Mutating a minibinder against an archaeal type II toxin-antitoxin system HicA family toxin

Target HicA family toxin sequence: MSRLVPLNYGKVIKALSKIGYVVNHQRGSHLVMYPENKDKYVSLFRNRNPEYMVVVPAHKPIGRGMVRTIISEIALSVEEFSQLL

Starting minibinder sequence: MSEEEIIEIAKDENIEKLAKALEAQSDDVIDKLLEKFAKKFKKNPEIIDNVAYYFAKKAIKAENEGDEKERKRLDKLYKKAKKIYDKVAKSR

In silico complex, binder last:
């Protein structure tokens, strides 16, 4: 079973991009992401209800608790998210 | 809701419940509670950062909906929480 560690925000963004989220814009120290790649998003989330908008703090690192919060917003388990890293 | 109840919510790390409880308080009470959080969670300040994140995300949603009053209020709450978090994170 994978355990979360603090992650630089670039790694979180890269993982989210693998499931269809794309950075739309930055607001202050926060990157605002929306699903844009429908093929990746639809195939993964057909039976789930992830948040439409996901916000990623531009921190190096993002703390473990905040990473866990982001994972829950995209309706993934820690194991599933770890596979995207 | 009493200050003691809000502190117990923070200990349970229920971010959404904590943020809603803080939103219901006056600015002065919020400032007082955040200073108490800085003292009580000095070794594990993540709860303060998570509350700030919650407020930032809600402010972005309010901005997208054109609710300028709510956006301003939520940005203010974000700044209060962030200031306390930065203080605690730097002081170690």
């Amino acid at each position: 079973m994978s355990r979360l560690v603090p992650l630089n925000y670039g790694k979180v963004i890269k993982a989210l991009s693998k499931i269809g989220y794309v950075v739309n814009h930055q607001r202050g120290s926060h990157l605002v992401m929306y699903p844009e790649n429908k093929d990746k998003y639809v195939s993964l989330f057909r039976n789930r209800n992830p948040e439409y908008m996901v916000v990623v703090p531009a921190h190096k690192p993002i703390g473990r608790g905040m990473v866990r919060t982001i994972i829950s917003e995209i309706a993934l388990s820690v194991e599933e998210f770890s596979q995207l890293l | 809701m009493s200050e003691e109840e809000i502190i117990e919510i923070a200990k349970d790390e229920n971010i959404e419940k904590l943020a809603k409880a803080l939103e219901a308080q006056s600015d002065d009470v919020i400032d007082k509670l955040l200073e108490k959080f800085a003292k009580k969670f000095k070794k594990n300040p993540e709860i303060i950062d998570n509350v700030a994140y919650y407020f930032a995300k809600k402010a972005i949603k309010a901005e997208n909906e054109g609710d300028e009053k709510e956006r301003k209020r939520l940005d203010k709450l974000y700044k209060k929480a962030k200031k306390i978090y930065d203080k605690v994170a730097k002081s170690r």

All structures here are computed, and the changes in binding are predictions that have not been checked by experiment.

1. The first mutant, E46D, shortened a glutamate on binder helix 4 that hydrogen-bonded to the backbone of target G65. Predicted binding was essentially unchanged, so the starting sequence remained the working design. The aspartate only grazed G65, which suggests that the hydrogen bond had contributed little.

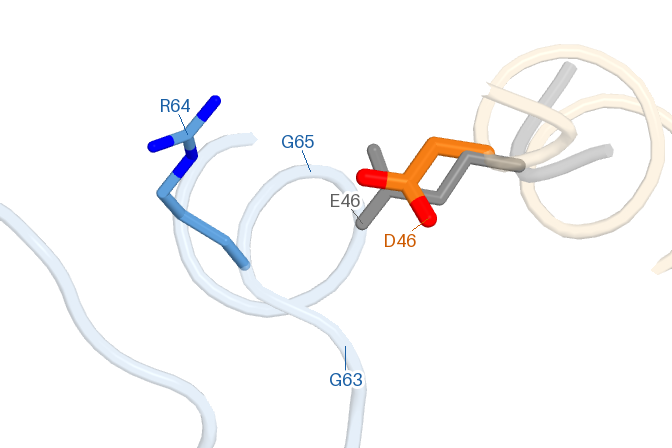
E46D near target G63, R64 and G65, with the old side chain gray, the new one orange and target residues blue. Dashes in these pictures mark polar contacts in a single prediction; some don't hold up in repeat predictions, and the text doesn't count them.

2. E46Y+D49L+Y53W altered helix 4, where E46 bonded to target G65 and D49 brushed target H59 and M66. Binder Y53 lay against target V55, P57, M66 and T69, hydrogen-bonding to E73 and the V55 backbone. This mutant was predicted to bind much worse and was dropped. It could not be placed reliably on the target, so no contacts explain the loss.

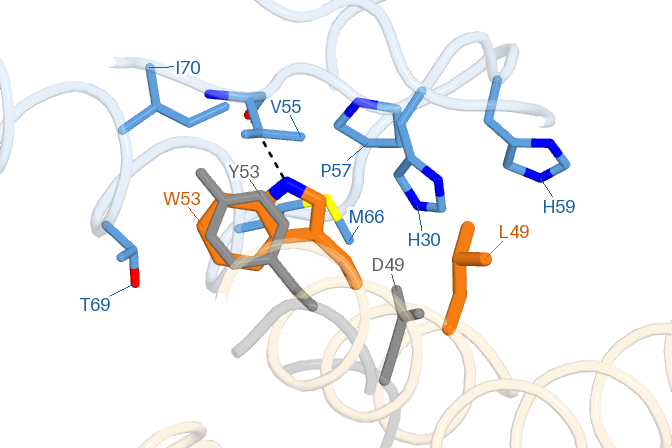
Y53W and D49L with target V55, P57, H59 and M66.

3. K57H+Y78T replaced a lysine that touched target V55 and formed a salt bridge with E73, along with a helix 5 tyrosine resting on target H30. The pair was predicted to diminish binding and was not kept. Binder H57 still met V55 but offered E73 a hydrogen bond instead, while T78 made no lasting contact. Losing either the charge pair or the aromatic contact could be responsible.

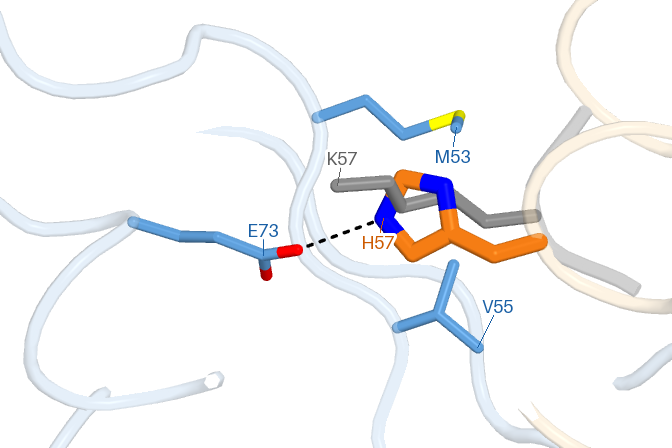
K57H beside target M53, V55 and E73.

4. Y53W+N64K enlarged the aromatic residue lying over target V55, P57, M66 and T69 and replaced an asparagine hydrogen-bonded to target Y34. Predicted to bind better, it became the working design. Binder W53 kept the hydrogen bond to the V55 backbone, lost the one to target E73 and reached target I70, while K64 leaned on Y34. The larger ring may cover this mostly nonpolar patch better, although neither mutation was tested alone.

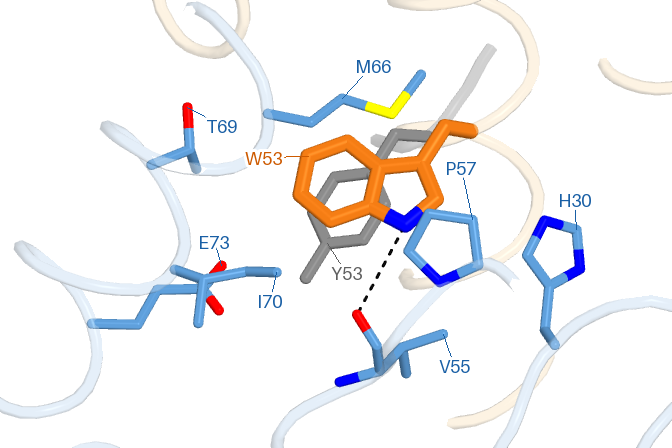
Y53W among target V55, P57, M66, T69 and I70.

5. I60E put a charge on helix 4 where isoleucine had contacted target R27, V32, M53 and V55. The mutation was predicted to boost binding greatly and was carried forward. The glutamate formed a salt bridge with R27 and hydrogen bonds to target H25 and Y34, while still touching V32 and M53. It probably satisfied polar groups that isoleucine could not, with its carbon stem preserving some nonpolar contact.

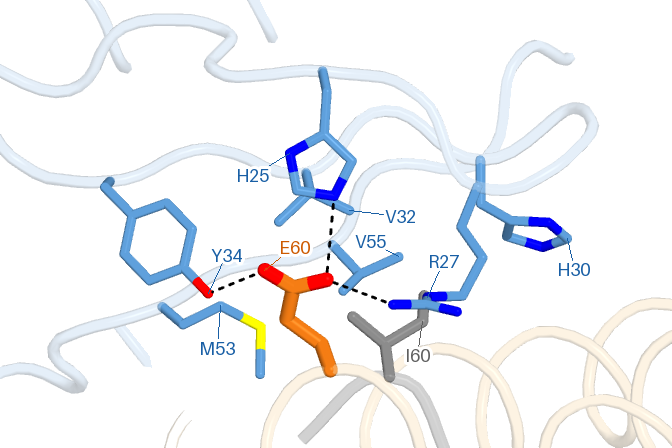
I60E among target H25, R27, V32, Y34 and M53.

6. A56V added bulk to a helix 4 alanine that sat against target H30. The mutant was predicted to bind much worse and was set aside. Valine reached target R27 and V55 as well as H30, but binder I15 lost target M66 and T69, and binder E46 lost target H59. In this background, a local gain may have come at the expense of the fit elsewhere.

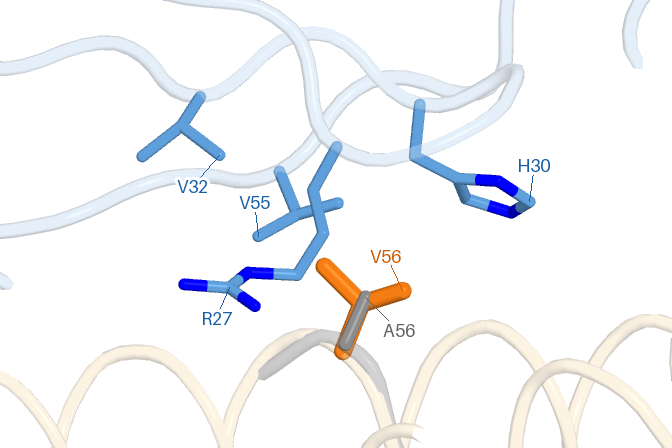
A56V beside target R27, H30, V32 and V55.

7. E23K+N50F+A56V combined the same change beside target H30 with mutations at E23, a helix 2 residue without a stable target contact, and N50, which skimmed target M66. Together they were predicted to boost binding, and all three entered the working design. Binder K23 formed a salt bridge with target E51, F50 still only skimmed M66, and V56 again met target R27, H30 and V55. Binder E16 also settled against target R68 and S72, its backbone hydrogen-bonding to T69. Since valine alone had been unfavorable, one or both companions apparently compensated, perhaps by anchoring helix 2.

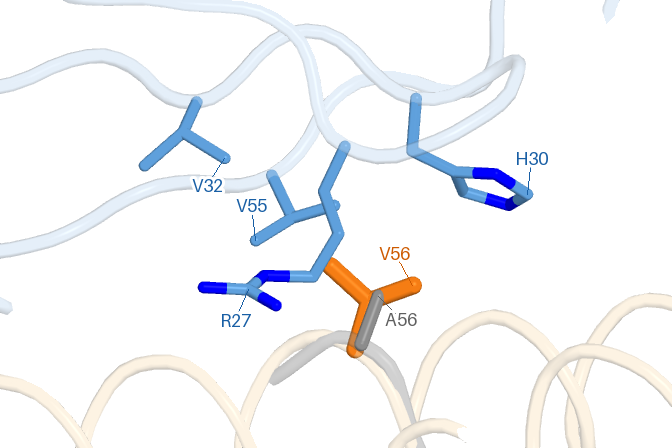
A56V with target R27, H30, V32 and V55 around it.

8. K23L+E60D+Y85I changed the lysine paired with target E51, the glutamate bonded to target H25, R27 and Y34, and a helix 5 tyrosine touching target H59. The combination was predicted to bind much worse and was discarded. Binder D60 retained the glutamate's partners, whereas L23 and I85 had no persistent contacts. That points toward the latter two positions, without clearing the shorter acid.

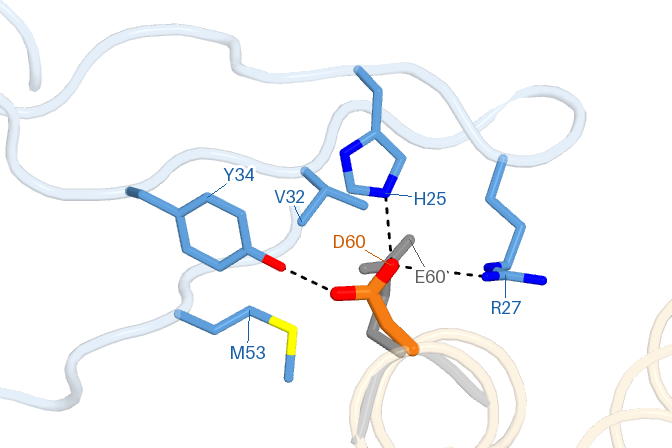
E60D among target H25, R27, V32, Y34 and M53.

9. K57F replaced the lysine that lay along target M53 and V55 and paired with E73. It was predicted to diminish binding sharply, so the lysine stayed. Phenylalanine touched target E51, M53 and V55 but could not form the salt bridge. Although binder K23 now paired with E73, a positive charge at position 57 itself appears to matter.

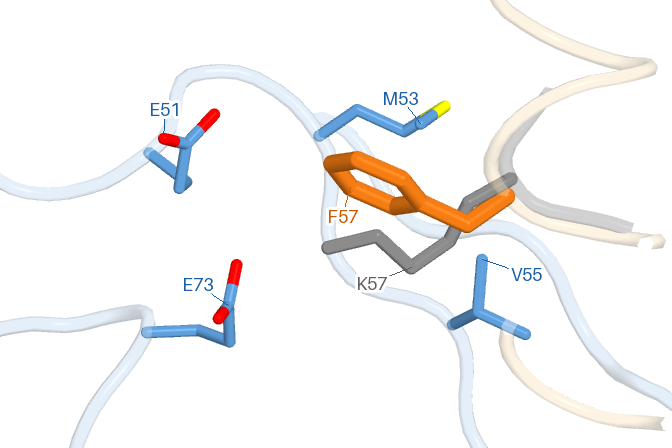
K57F near target E51, M53, V55 and E73.

10. In I15Y+K20E+W53R, the old isoleucine touched target G65, the lysine grazed target S72, and the tryptophan spanned target H30, V55, P57, M66, T69 and E73. Predicted to bind much worse, the mutant was dropped. Binder Y15 still met G65, and E20 had no regular partner. Binder R53 gained a salt bridge with E73 but lost P57 and T69, suggesting that a charge pair may not replace broad aromatic coverage, though the other mutations could have contributed.

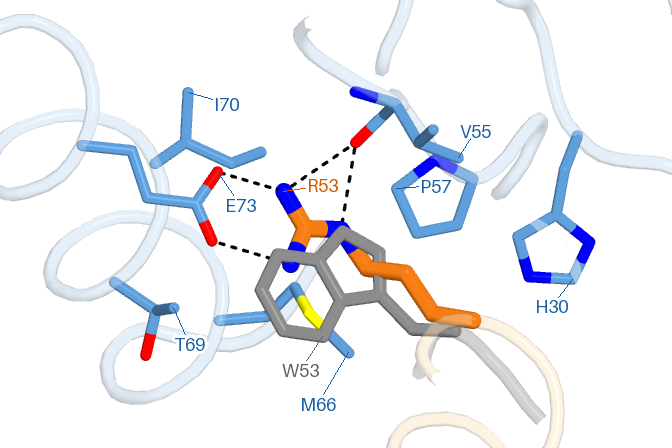
W53R among target H30, V55, P57, M66, T69 and E73.

11. A59S+K82D changed a helix 4 alanine resting against target R27 and a helix 5 lysine at the edge of target S29. The pair was predicted to diminish binding greatly and was not adopted. Binder D82 hydrogen-bonded to the side chain and backbone of S29, but S59 scarcely reached R27, and binder K23 lost its bridge to target E51. The new bonds apparently did not repay the losses.

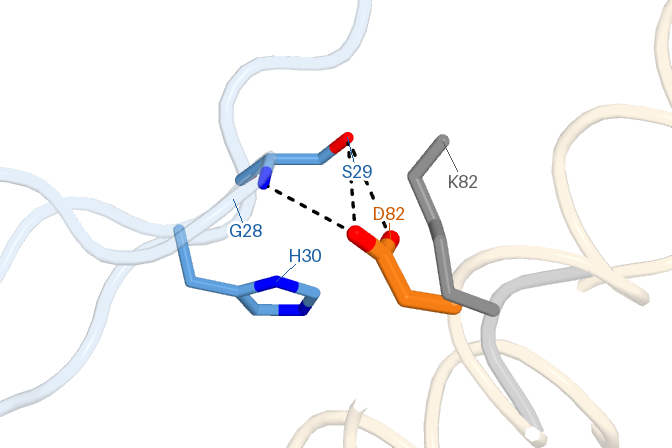
K82D beside target G28, S29 and H30.

12. I15N+V56L replaced the isoleucine next to target G65 and lengthened the valine touching target R27, H30 and V55. This mutant was predicted to bind much worse, leaving the working design unchanged. Binder N15 hydrogen-bonded to target T69 and L56 kept the valine's neighbors, but binder E16 lost its hold on target R68, T69 and S72. Either mutation might have displaced helix 2.

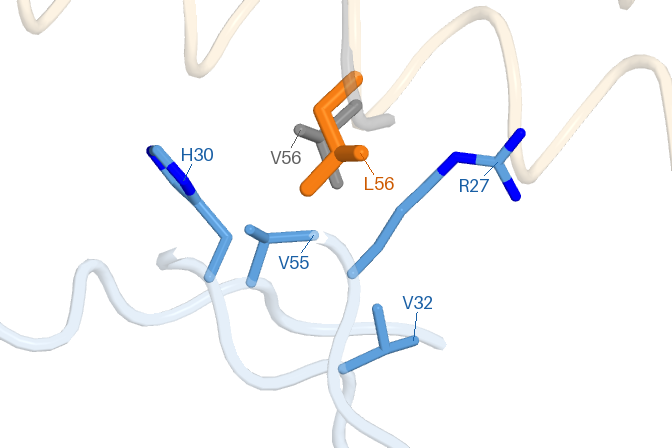
V56L beside target R27, H30, V32 and V55.

13. A19N+K64M altered a helix 2 alanine that brushed target T69 and the lysine leaning on target Y34. The mutations were predicted to diminish binding sharply and were left behind. Binder M64 preserved the Y34 contact, while N19 found no lasting partner and nearby I15 and E16 lost contacts. Asparagine may have fitted poorly where helix 2 approaches the target, but its effect was not isolated.

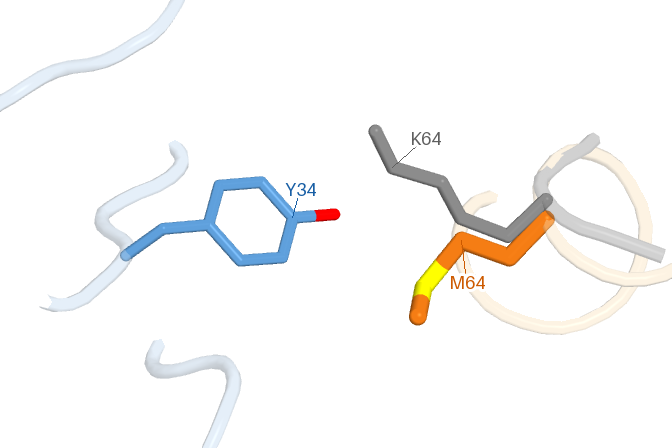
K64M next to target Y34.

14. K57F+A59T changed the lysine paired with target E73 and the alanine against target R27. The mutant was predicted to bind much worse and was rejected. Binder F57 touched target M53 and V55, and T59 still met R27, but the E73 salt bridge disappeared, as did the hydrogen bond from binder E60 to target Y34. Given its effect alone, K57F could account for the result.

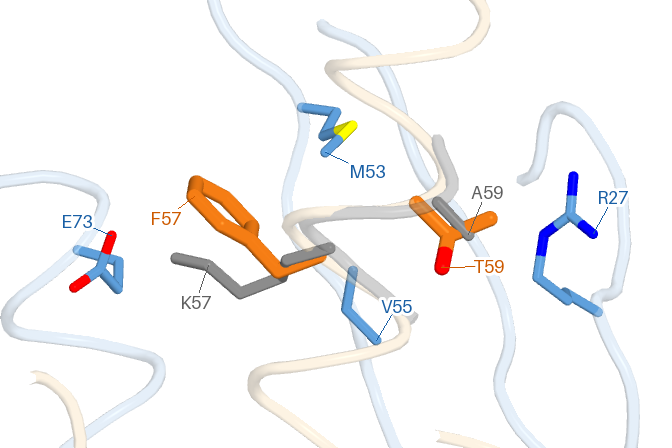
K57F and A59T with target R27, M53, V55 and E73.

15. E16T+A19L+D49R replaced the glutamate contacting target R68, T69 and S72, the alanine near T69, and an aspartate hydrogen-bonded to target H59. The set was predicted to diminish binding greatly and was not retained. None of the new residues held a stable contact, and the binder shifted on the target. Disturbing helices 2 and 4 together probably undermined the earlier arrangement.

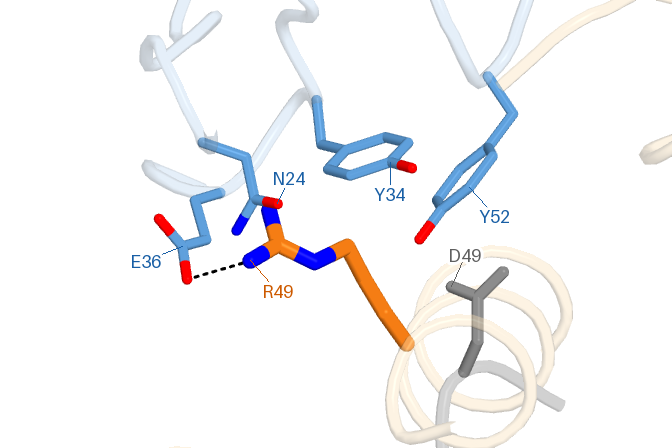
D49R, with the old binder overlaid on the new pose and target N24, Y34, E36 and Y52 drawn.

16. W53Q removed the ring system that stretched across target H30, V55, P57, M66, T69 and E73. The mutant was predicted to bind worse, so tryptophan stayed. Glutamine preserved the hydrogen bond to the V55 backbone but lay against only V55 and M66. This single mutation suggests that the ring's broad surface adds something beyond that bond.

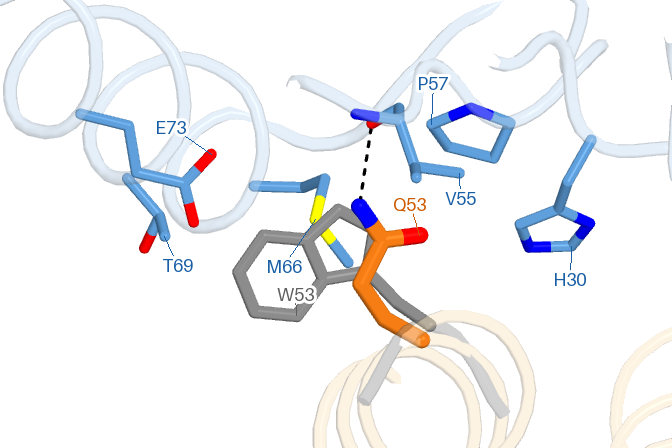
W53Q among target H30, V55, P57, M66, T69 and E73.

17. E8Q+E60V+Y85F changed a helix 1 glutamate with no regular target partner, the glutamate bonded to target H25, R27 and Y34, and the tyrosine on target H59. Predicted to diminish binding, the mutations were dropped. Binder Q8 remained unengaged and F85 kept H59. Binder V60 touched target R27, V32 and M53 without hydrogen bonds or a salt bridge, the likeliest cause given the earlier I60E result.

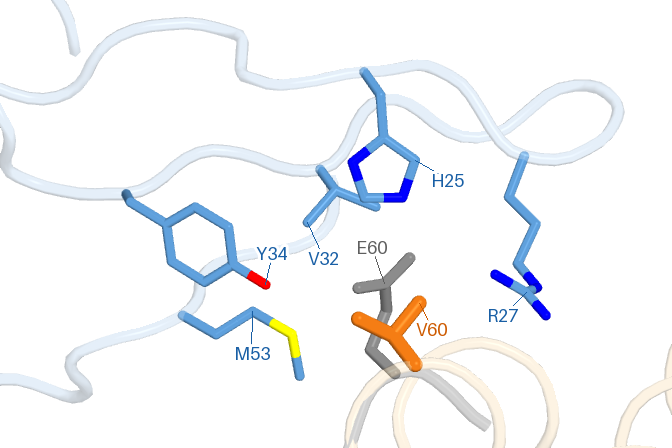
E60V among target H25, R27, V32, Y34 and M53.

18. W53Q+K57D replaced both the tryptophan covering the patch around target P57 and the lysine paired with target E73. The mutant was predicted to bind much worse and was discarded. Binder Q53 hydrogen-bonded to target H30 and the V55 backbone, while D57 touched only target M53. The loss exceeded that of W53Q alone, plausibly because aspartate removed the salt bridge and put a like charge near E73.

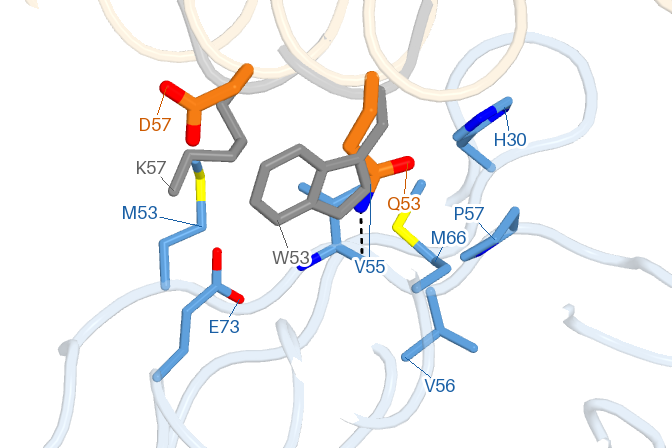
W53Q and K57D with target H30, M53, V55, M66 and E73.

19. V56A+D75A trimmed the valine against target R27, H30 and V55 and a helix 5 aspartate salt-bridged to R27. The pair was predicted to diminish binding greatly and was not kept. Both alanines made only glancing contact with R27, and binder A56 hardly reached H30. Alanine had been preferable at position 56 in an earlier background, so the lost salt bridge is a plausible cause, though reduced packing may also have mattered here.

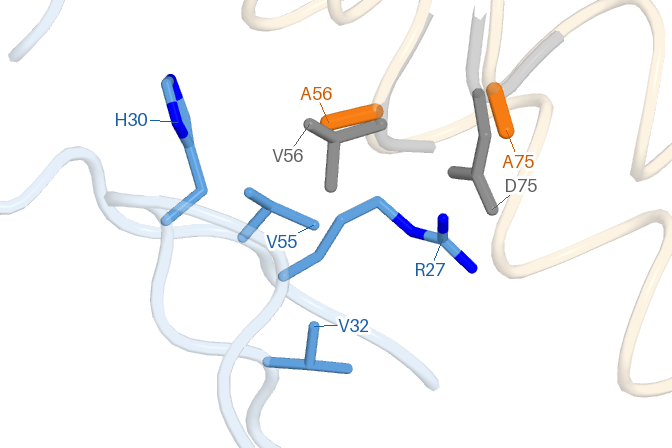
V56A and D75A near target R27, H30, V32 and V55.

The best design overall was mutant 7, which carried E23K+N50F+Y53W+A56V+I60E+N64K and was predicted to bind much better than the starting minibinder.

Final sequence: MSEEEIIEIAKDENIEKLAKALKAQSDDVIDKLLEKFAKKFKKNPEIIDFVAWYFVKKAEKAEKEGDEKERKRLDKLYKKAKKIYDKVAKSR

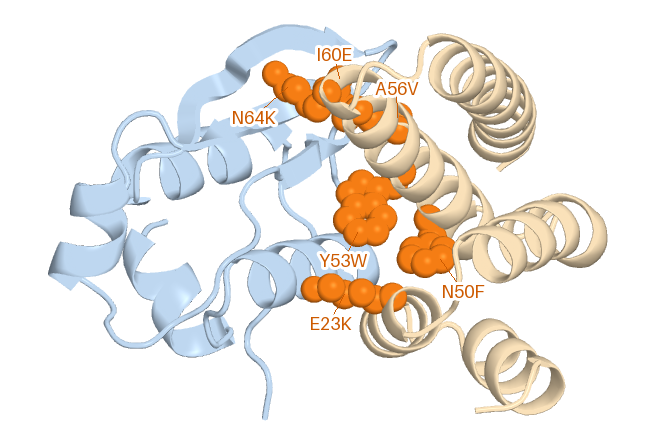
The final complex, with the target pale blue, the binder pale orange and side chains that differ from the start as orange spheres.

For this target, the predictions favor an interface built around binder helix 4. Position 60 has the clearest support for a glutamate, which engages target H25, R27 and Y34. Position 57 favors a lysine that pairs with target E73, and position 53 a large aromatic residue that covers target P57, M66 and T69 while hydrogen-bonding to the V55 backbone. Small side chains seem to suit positions 56 and 59, with valine at 56 favored only alongside E23K+N50F.

Around this core, the models favor acidic binder residues at 63 and 75 for target R27 and at 49 for target H59, a tyrosine at 78 for target S29 and H30, and a lysine at 23 for target E51, although none was tested alone. They also favor keeping binder E16 on helix 2 seated against the target: its backbone hydrogen bond to target T69 vanished in every mutant of the best design. The changes to avoid, by these predictions, are removing the charge at 57 or 60, giving up the aromatic ring at 53, and adding a local contact at the cost of established ones elsewhere.